Refining a minibinder against a Leptolyngbyaceae nuclease

The binder covered a patch of loops and short helices on a Leptolyngbyaceae nuclease, where aromatic side chains lay among acidic and polar ones. Each effect described here came from a computed interface score, and the structures too were predicted, not measured.

The target, possibly one domain of the protein: MTQDSSDLITQLKAACDNLLWITESEHPFEAFCWQDQTASDLTDEQLLELTHHSIDTIVKTVDLDSFFEFVTQSQDWYSDEEIETMKKYQQLVATLKQHLTHLKVYRLGEIQLDIYIIGQTPNSHLAGITTKAVET

The starting 71-residue binder: NSSESERKLRSRFYRRFIRLMHKLQGADSPEERERIIEELEELAEEFEREFHEPPSGFFASLMRRVRERLQ

A model of the two together, with the target as the first chain:
Amino acid sequence: MTQDSSDLITQLKAACDNLLWITESEHPFEAFCWQDQTASDLTDEQLLELTHHSIDTIVKTVDLDSFFEFVTQSQDWYSDEEIETMKKYQQLVATLKQHLTHLKVYRLGEIQLDIYIIGQTPNSHLAGITTKAVET
Amino acid sequence: NSSESERKLRSRFYRRFIRLMHKLQGADSPEERERIIEELEELAEEFEREFHEPPSGFFASLMRRVRERLQ
């Protein structure tokens, strides 16, 4: 693992700390870097193989800003805790954009989802964060 | 403490709003989207009954934007 990859994982882990993705489940984010993969030709089939999903798993994409839209905007009813969480999400998005380009959100599955937020490092490796969701 | 109780209740509404918004992002059909929008409207009404205020101008603006995309 290169110095840059180790620094990236550390920064992504710090940005995710104490954040939960809220659906029917509440799941933390985990950071990853796939140093043996380049970003230019990631197909759904390659993504499913890398993530250990069956070939018939449904893959859908979501725009990064749309994915985080509702957790990064202030609401008048927010408690101090929700405001703090909103600010953590804002910083997470900023950190992702600072270190990665061509960011995409991949939703794997249907009711029980693995979510991969994947971008390109300066060295053209695939990296990002992942979480889980339950949507019924 | 009534202030802490109010904050906990607002947090429960926050989680319910967020859950429904994320469910809407994953919805594949106009029919499912419409159902989720109805649930969001009902939640906003429940919020207004509980706190004697609408959720916010942001919520109203968001619902308008979501409805426009479904039309």

Each round altered the incumbent, the best design so far. Substitutions always refer to the binder.

Round 1 tried I18W in the first helix, where isoleucine rested against the target's I22 and F70. The variant was inferior by the score. It could not be placed with confidence, perhaps because tryptophan was too bulky for that spot.

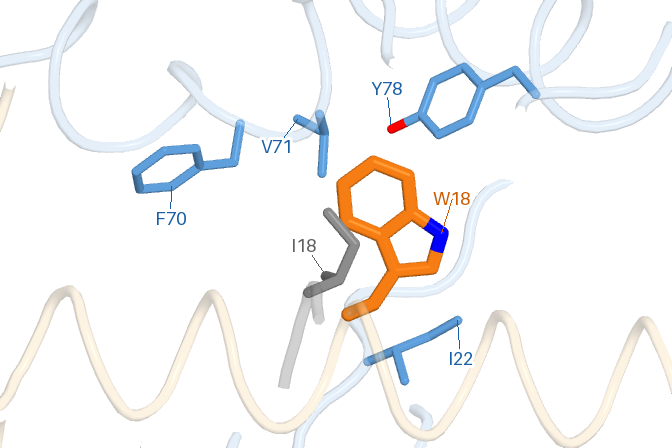
I18W near target I22, F70, V71 and Y78, with the old side chain gray, the new one orange and target residues blue. The close-ups each come from a single predicted structure, whose polar contacts are dashed; the text follows the consensus of the predictions, so the two can differ.

Round 2 paired H22Y with G57K. The histidine touched target W21 and hydrogen-bonded to the backbone of target I22, while the glycine, in the third helix, grazed target D76. The pair was predicted to impair binding. No reliable pose emerged, and either larger side chain might have crowded the interface.

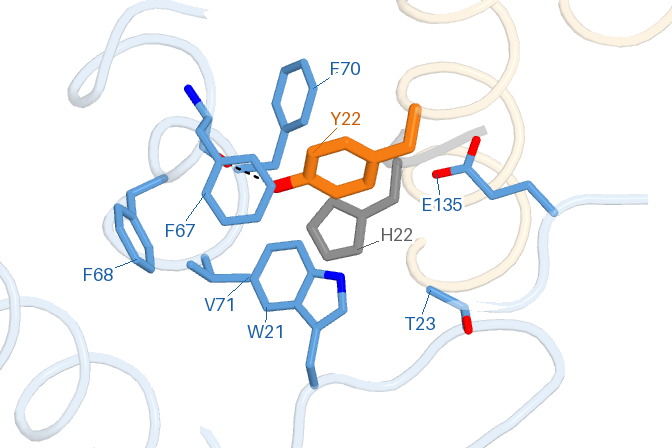
H22Y among target W21, T23, F67 and F70.

Round 3 made F59L, at a third-helix residue that only brushed target Q75. Predicted binding weakened sharply, and the pose became uncertain. So faint a contact did not explain the loss; the ring may have supported the binder's own fold.

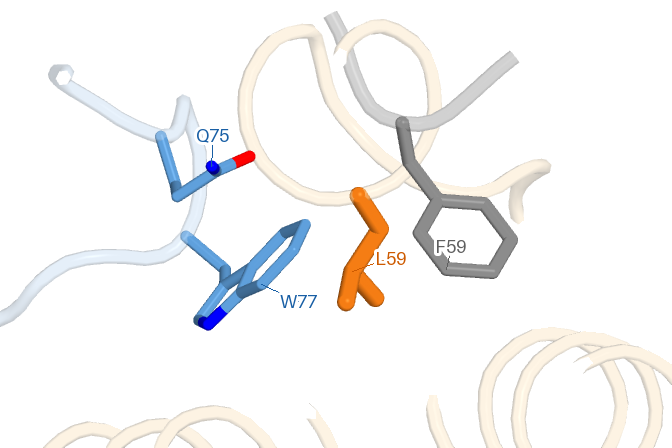
F59L laid onto the earlier pose, beside target Q75 and W77.

Round 4 combined Y14M, replacing a first-helix contact with target Y78 and E82, and R65Q, replacing a third-helix salt bridge to target E69. The score was essentially unchanged, and the incumbent stayed. The binder shifted, bringing M14 onto target F70 and its R7 and R10 onto target W77, while Q65 hardly reached the target. New contacts possibly offset lost ones.

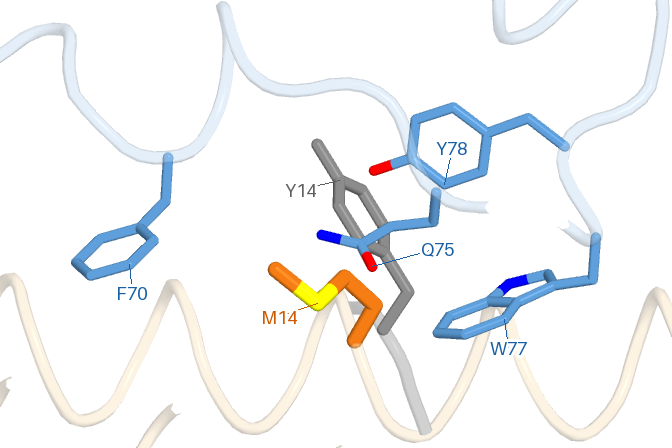
Y14M near target F70, Q75, W77 and Y78, with the old binder laid onto the new pose.

Round 5 tested H22N alone, at the histidine that met target W21 and the I22 backbone. It was far superior by the score and became the incumbent. Asparagine kept both interactions. Elsewhere, binder R10 gained a hydrogen bond to the target's W77 backbone and binder F17 reached target Q75, though binder S11 and R65 lost polar contacts. A smaller polar side chain probably let the helix settle more closely.

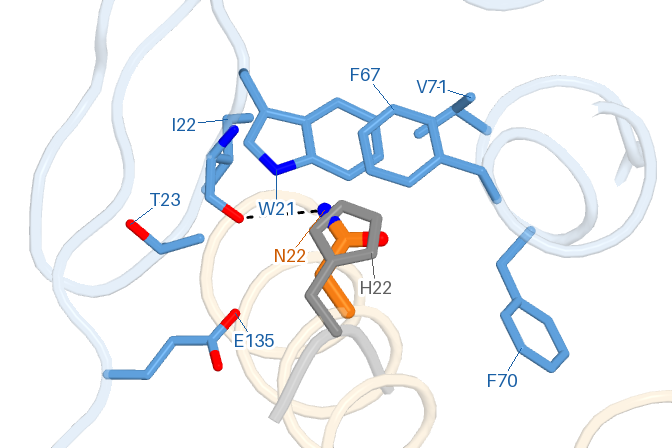
H22N among target W21, I22, F67 and F70.

Round 6 brought Y14R and F58T. The tyrosine lay against target W77, Y78 and E82, and the third-helix phenylalanine against target Q75. Together they were predicted to impair binding severely. R14 lost the Y78 contact and T58 only skimmed target S74 and Q75, so either could have been responsible.

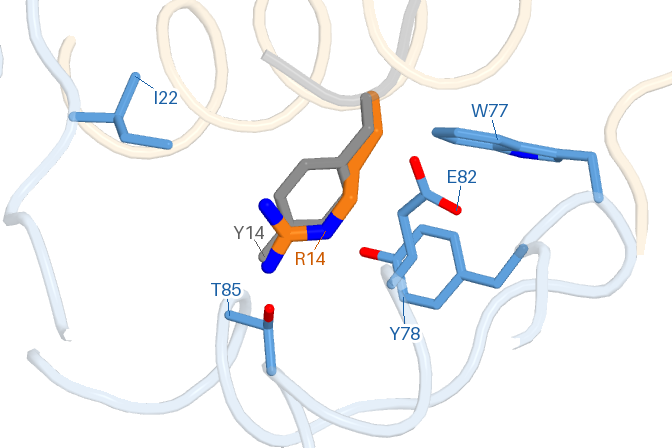
Y14R beside target W77, Y78, E82 and T85.

Round 7 joined S56G, at a loop serine that grazed target D76, to F58T, again replacing the ring on target Q75. This pair was predicted to strengthen binding, and both were kept. G56 still made little contact, but T58 hydrogen-bonded to target Q75 and D76, the backbones of binder G57 and F59 joined in, and binder P55 met target W77. Glycine's flexibility may have let a small polar residue reach this polar loop. In hindsight, Y14R looked the likelier culprit in round 6.

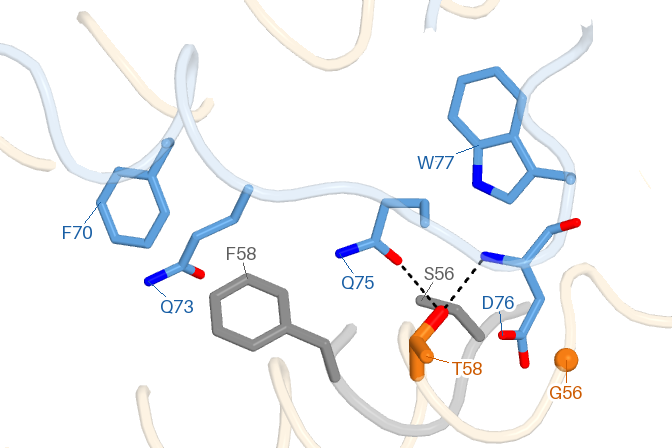
F58T and S56G near target Q73, Q75, D76 and W77.

Round 8 introduced G26A and F59W. The first-helix glycine lay at the edge of target R107, and the phenylalanine's backbone bonded to target Q75. The result was superior by the score and took over as incumbent. W59 kept that bond, A26 brushed target R107 and E135, and binder F17 gained target Y78. Alanine may have steadied the helix, or the larger ring improved packing; the two were not tested separately.

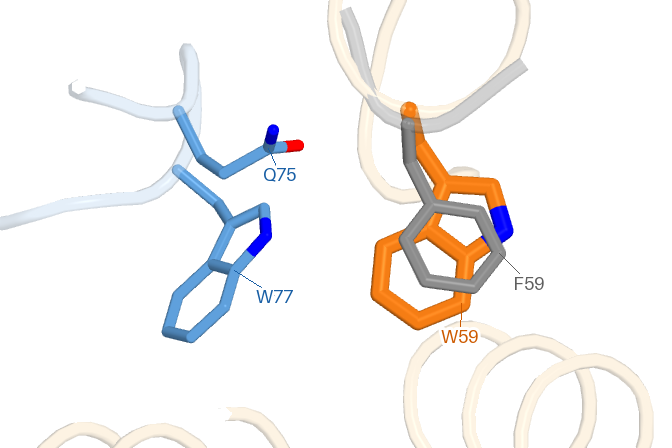
F59W beside target Q75 and W77.

Round 9 tried P55V at the loop proline touching target W77. Predicted binding held level, so proline stayed. Valine made the same contact, although binder F13 lost its own with W77. A compact nonpolar side chain seemed sufficient.

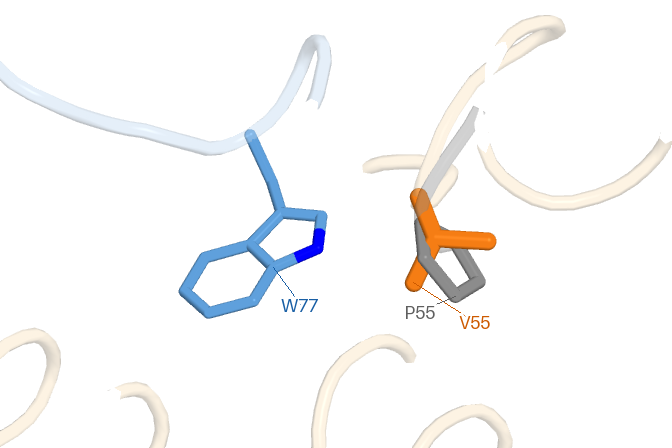
P55V next to target W77.

Round 10 made Y14F and F17A in the first helix. The tyrosine contacted target W77, Y78, E82 and T85, and the phenylalanine target Q75, W77 and Y78. The design was far inferior by the score. It had no dependable pose, having lost both a hydroxyl and a ring facing the target's aromatic loop.

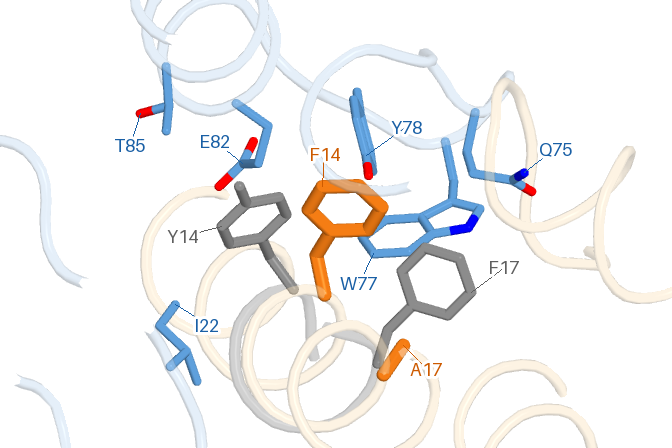
Y14F and F17A laid onto the earlier pose, near target Q75, W77, Y78 and E82.

Round 11 coupled R10M with Y14L. The first-helix arginine bonded to the target's W77 backbone, and the tyrosine spanned target W77, Y78, E82 and T85. A large weakening of binding was predicted. M10 touched W77 without the hydrogen bond, L14 missed T85, and binder F17 and W59 each lost a contact. Purely nonpolar replacements apparently suited this partly polar site poorly.

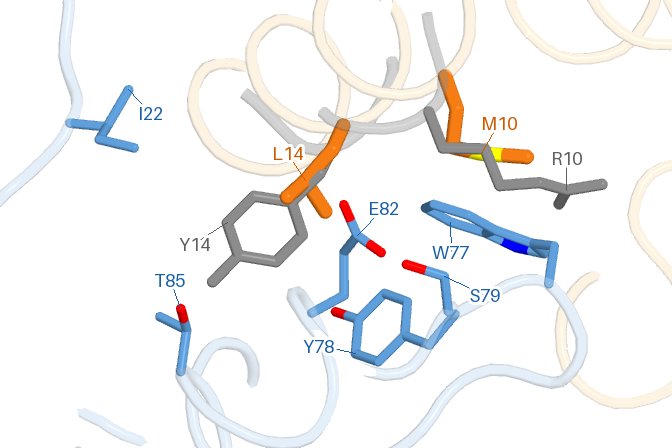
Y14L and R10M near target W77, Y78, E82 and T85.

Round 12 tested S2E near the N-terminus, where serine had no stable target contact. The score hardly moved, and the substitution was dropped. Glutamate merely grazed target S79, probably too peripheral to matter.

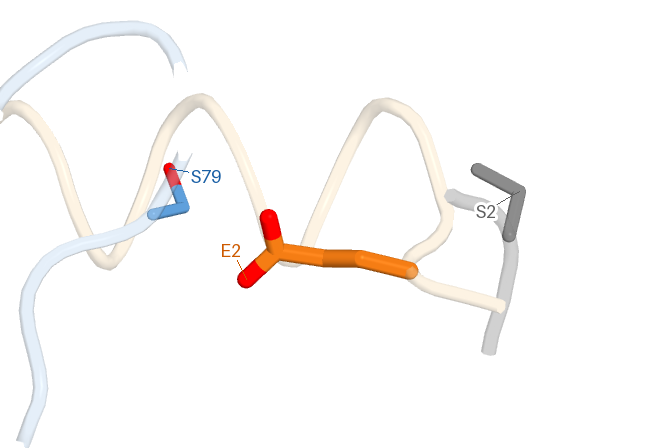
S2E near target S79, with the old binder laid onto the new pose.

Round 13 combined S11A, at a first-helix serine skimming target E81 and E82, with P55V at the proline on target W77. The design was comparable by the score and was not adopted. A11 brushed E82 and valine again met W77, leaving the interface much as before.

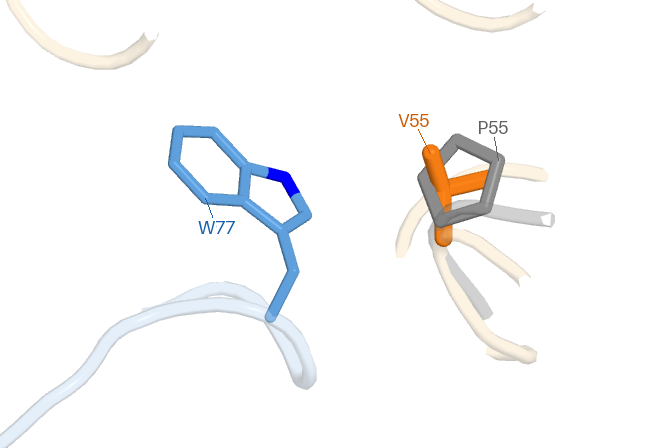
P55V alongside target W77.

Round 14 isolated Y14F, removing only the hydroxyl from the tyrosine on target W77, Y78, E82 and T85. This was predicted to impair binding greatly. The pose became uncertain, suggesting that the hydroxyl mattered in this arrangement, although no steady hydrogen bond showed why. It could also have accounted for round 10 without F17A.

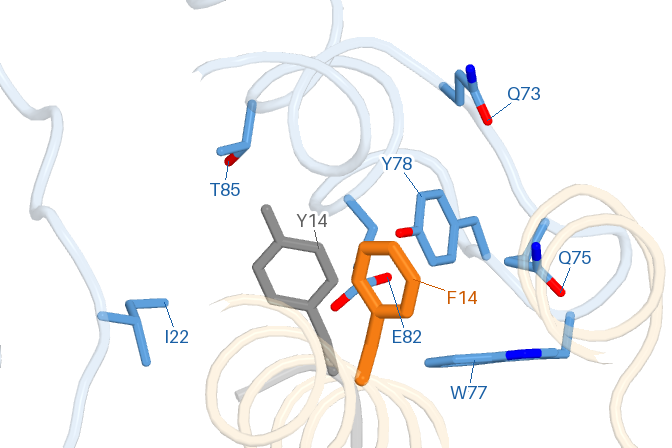
Y14F laid onto the earlier pose, among target W77, Y78, E82 and T85.

Round 15 took S11A alone, at the serine bordering target E81 and E82. Predicted binding was about the same, and serine remained. Alanine kept both faint contacts, so this hydroxyl appeared dispensable.

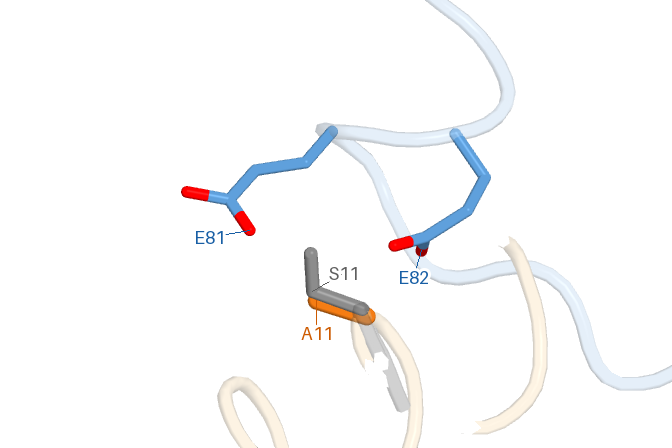
S11A beside target E81 and E82.

Round 16 paired R15Y with P55N. The first-helix arginine touched target I22 and formed a salt bridge with target E26, while the proline met target W77. The variant proved far inferior by the score. Y15 kept I22 but lost the salt bridge, N55 left the target, and the binder shifted, parting its Y14 from target Y78. Losing either the charge or the nonpolar contact could have caused this.

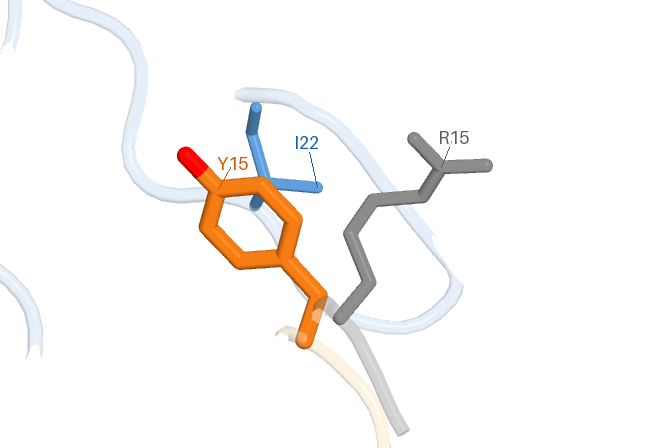
R15Y near target I22, with the old binder laid onto the new pose.

Round 17 made I18M and T58R. The isoleucine sat against target I22 and V71, and the threonine hydrogen-bonded to target Q75 and D76. Binding was predicted to weaken substantially. No trustworthy pose was found. Arginine may have been too long for threonine's close network, or methionine a poor fit for isoleucine's niche.

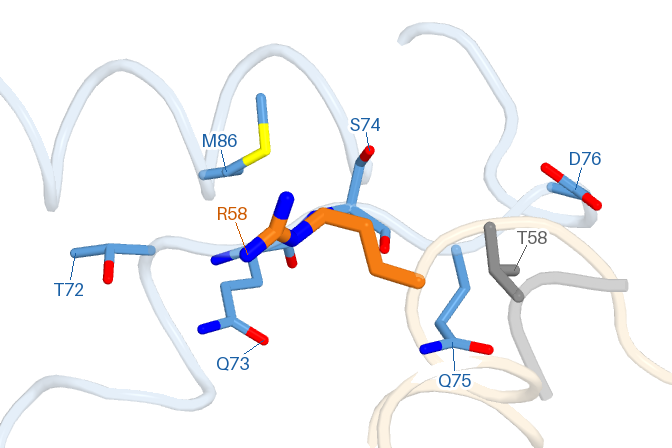
T58R laid onto the earlier pose, near target S74, Q75 and D76.

Round 18 combined Y14F, at the tyrosine spanning target W77, Y78, E82 and T85, with N22M, at the asparagine holding target W21 and the I22 backbone. The score marked it as far inferior. In a shifted pose, F14 met target Q75 and W77, and M22 moved to target F67 without the hydrogen bond. Since Y14F was damaging alone, the cost of N22M was unclear.

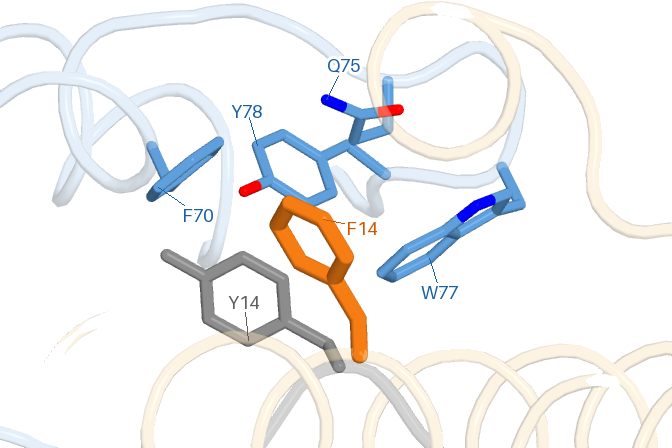
Y14F near target F70, Q75, W77 and Y78, with the old binder laid onto the new pose.

Round 19 tried Y14M at the same tyrosine with Q25R, at a first-helix glutamine lightly touching target V62, S66 and F67. The pair was predicted to impair binding heavily. M14 retained all four of tyrosine's neighbors and R25 bonded to the target's S66 and F67 backbones, but binder F17 lost target Y78, and binder T58 and W59 loosened on target Q75. Those losses may have outweighed the new bonds. Y14M had been tolerated in round 4, but in an earlier design and another pose.

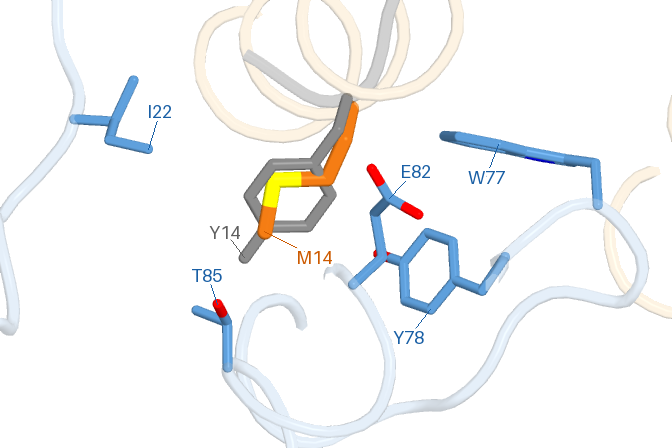
Y14M among target W77, Y78, E82 and T85.

The best design was the one from round 8, carrying H22N, G26A, S56G, F58T and F59W. It was far superior to the start by the score, with a confidently predicted interface.

Its sequence: NSSESERKLRSRFYRRFIRLMNKLQAADSPEERERIIEELEELAEEFEREFHEPPGGTWASLMRRVRERLQ

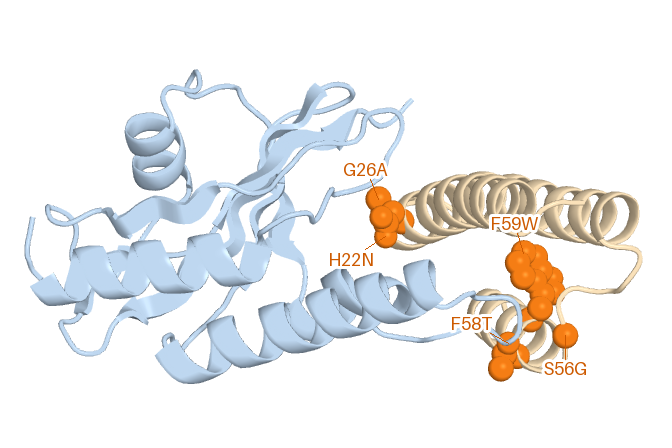
The final complex, with the target pale blue, the binder pale orange and side chains differing from the start as orange spheres.

The predictions favored surrounding the target's W77 and Y78 with rings: binder F13, F17, F47 and especially Y14, hydroxyl included, with proline or valine at 55. They favored isoleucine at 18 against target I22 and V71, and a small polar asparagine at 22 for the target's I22 backbone. At target Q75 and D76, they preferred threonine at 58 together with glycine at 56, and an aromatic residue at 59. Binder M21 and L62 covered target F70, while binder R15, R19, R65 and R69 met target glutamates and binder D28 met target K60, though none of these was tested alone. Positions 2 and 11 looked tolerant. The predictions argued against phenylalanine at 14, tryptophan at 18 and leucine at 59 and, less certainly because they came in pairs, against bulkier residues at 22, long basic ones at 57 and 58, and giving up the arginines at 10 and 15.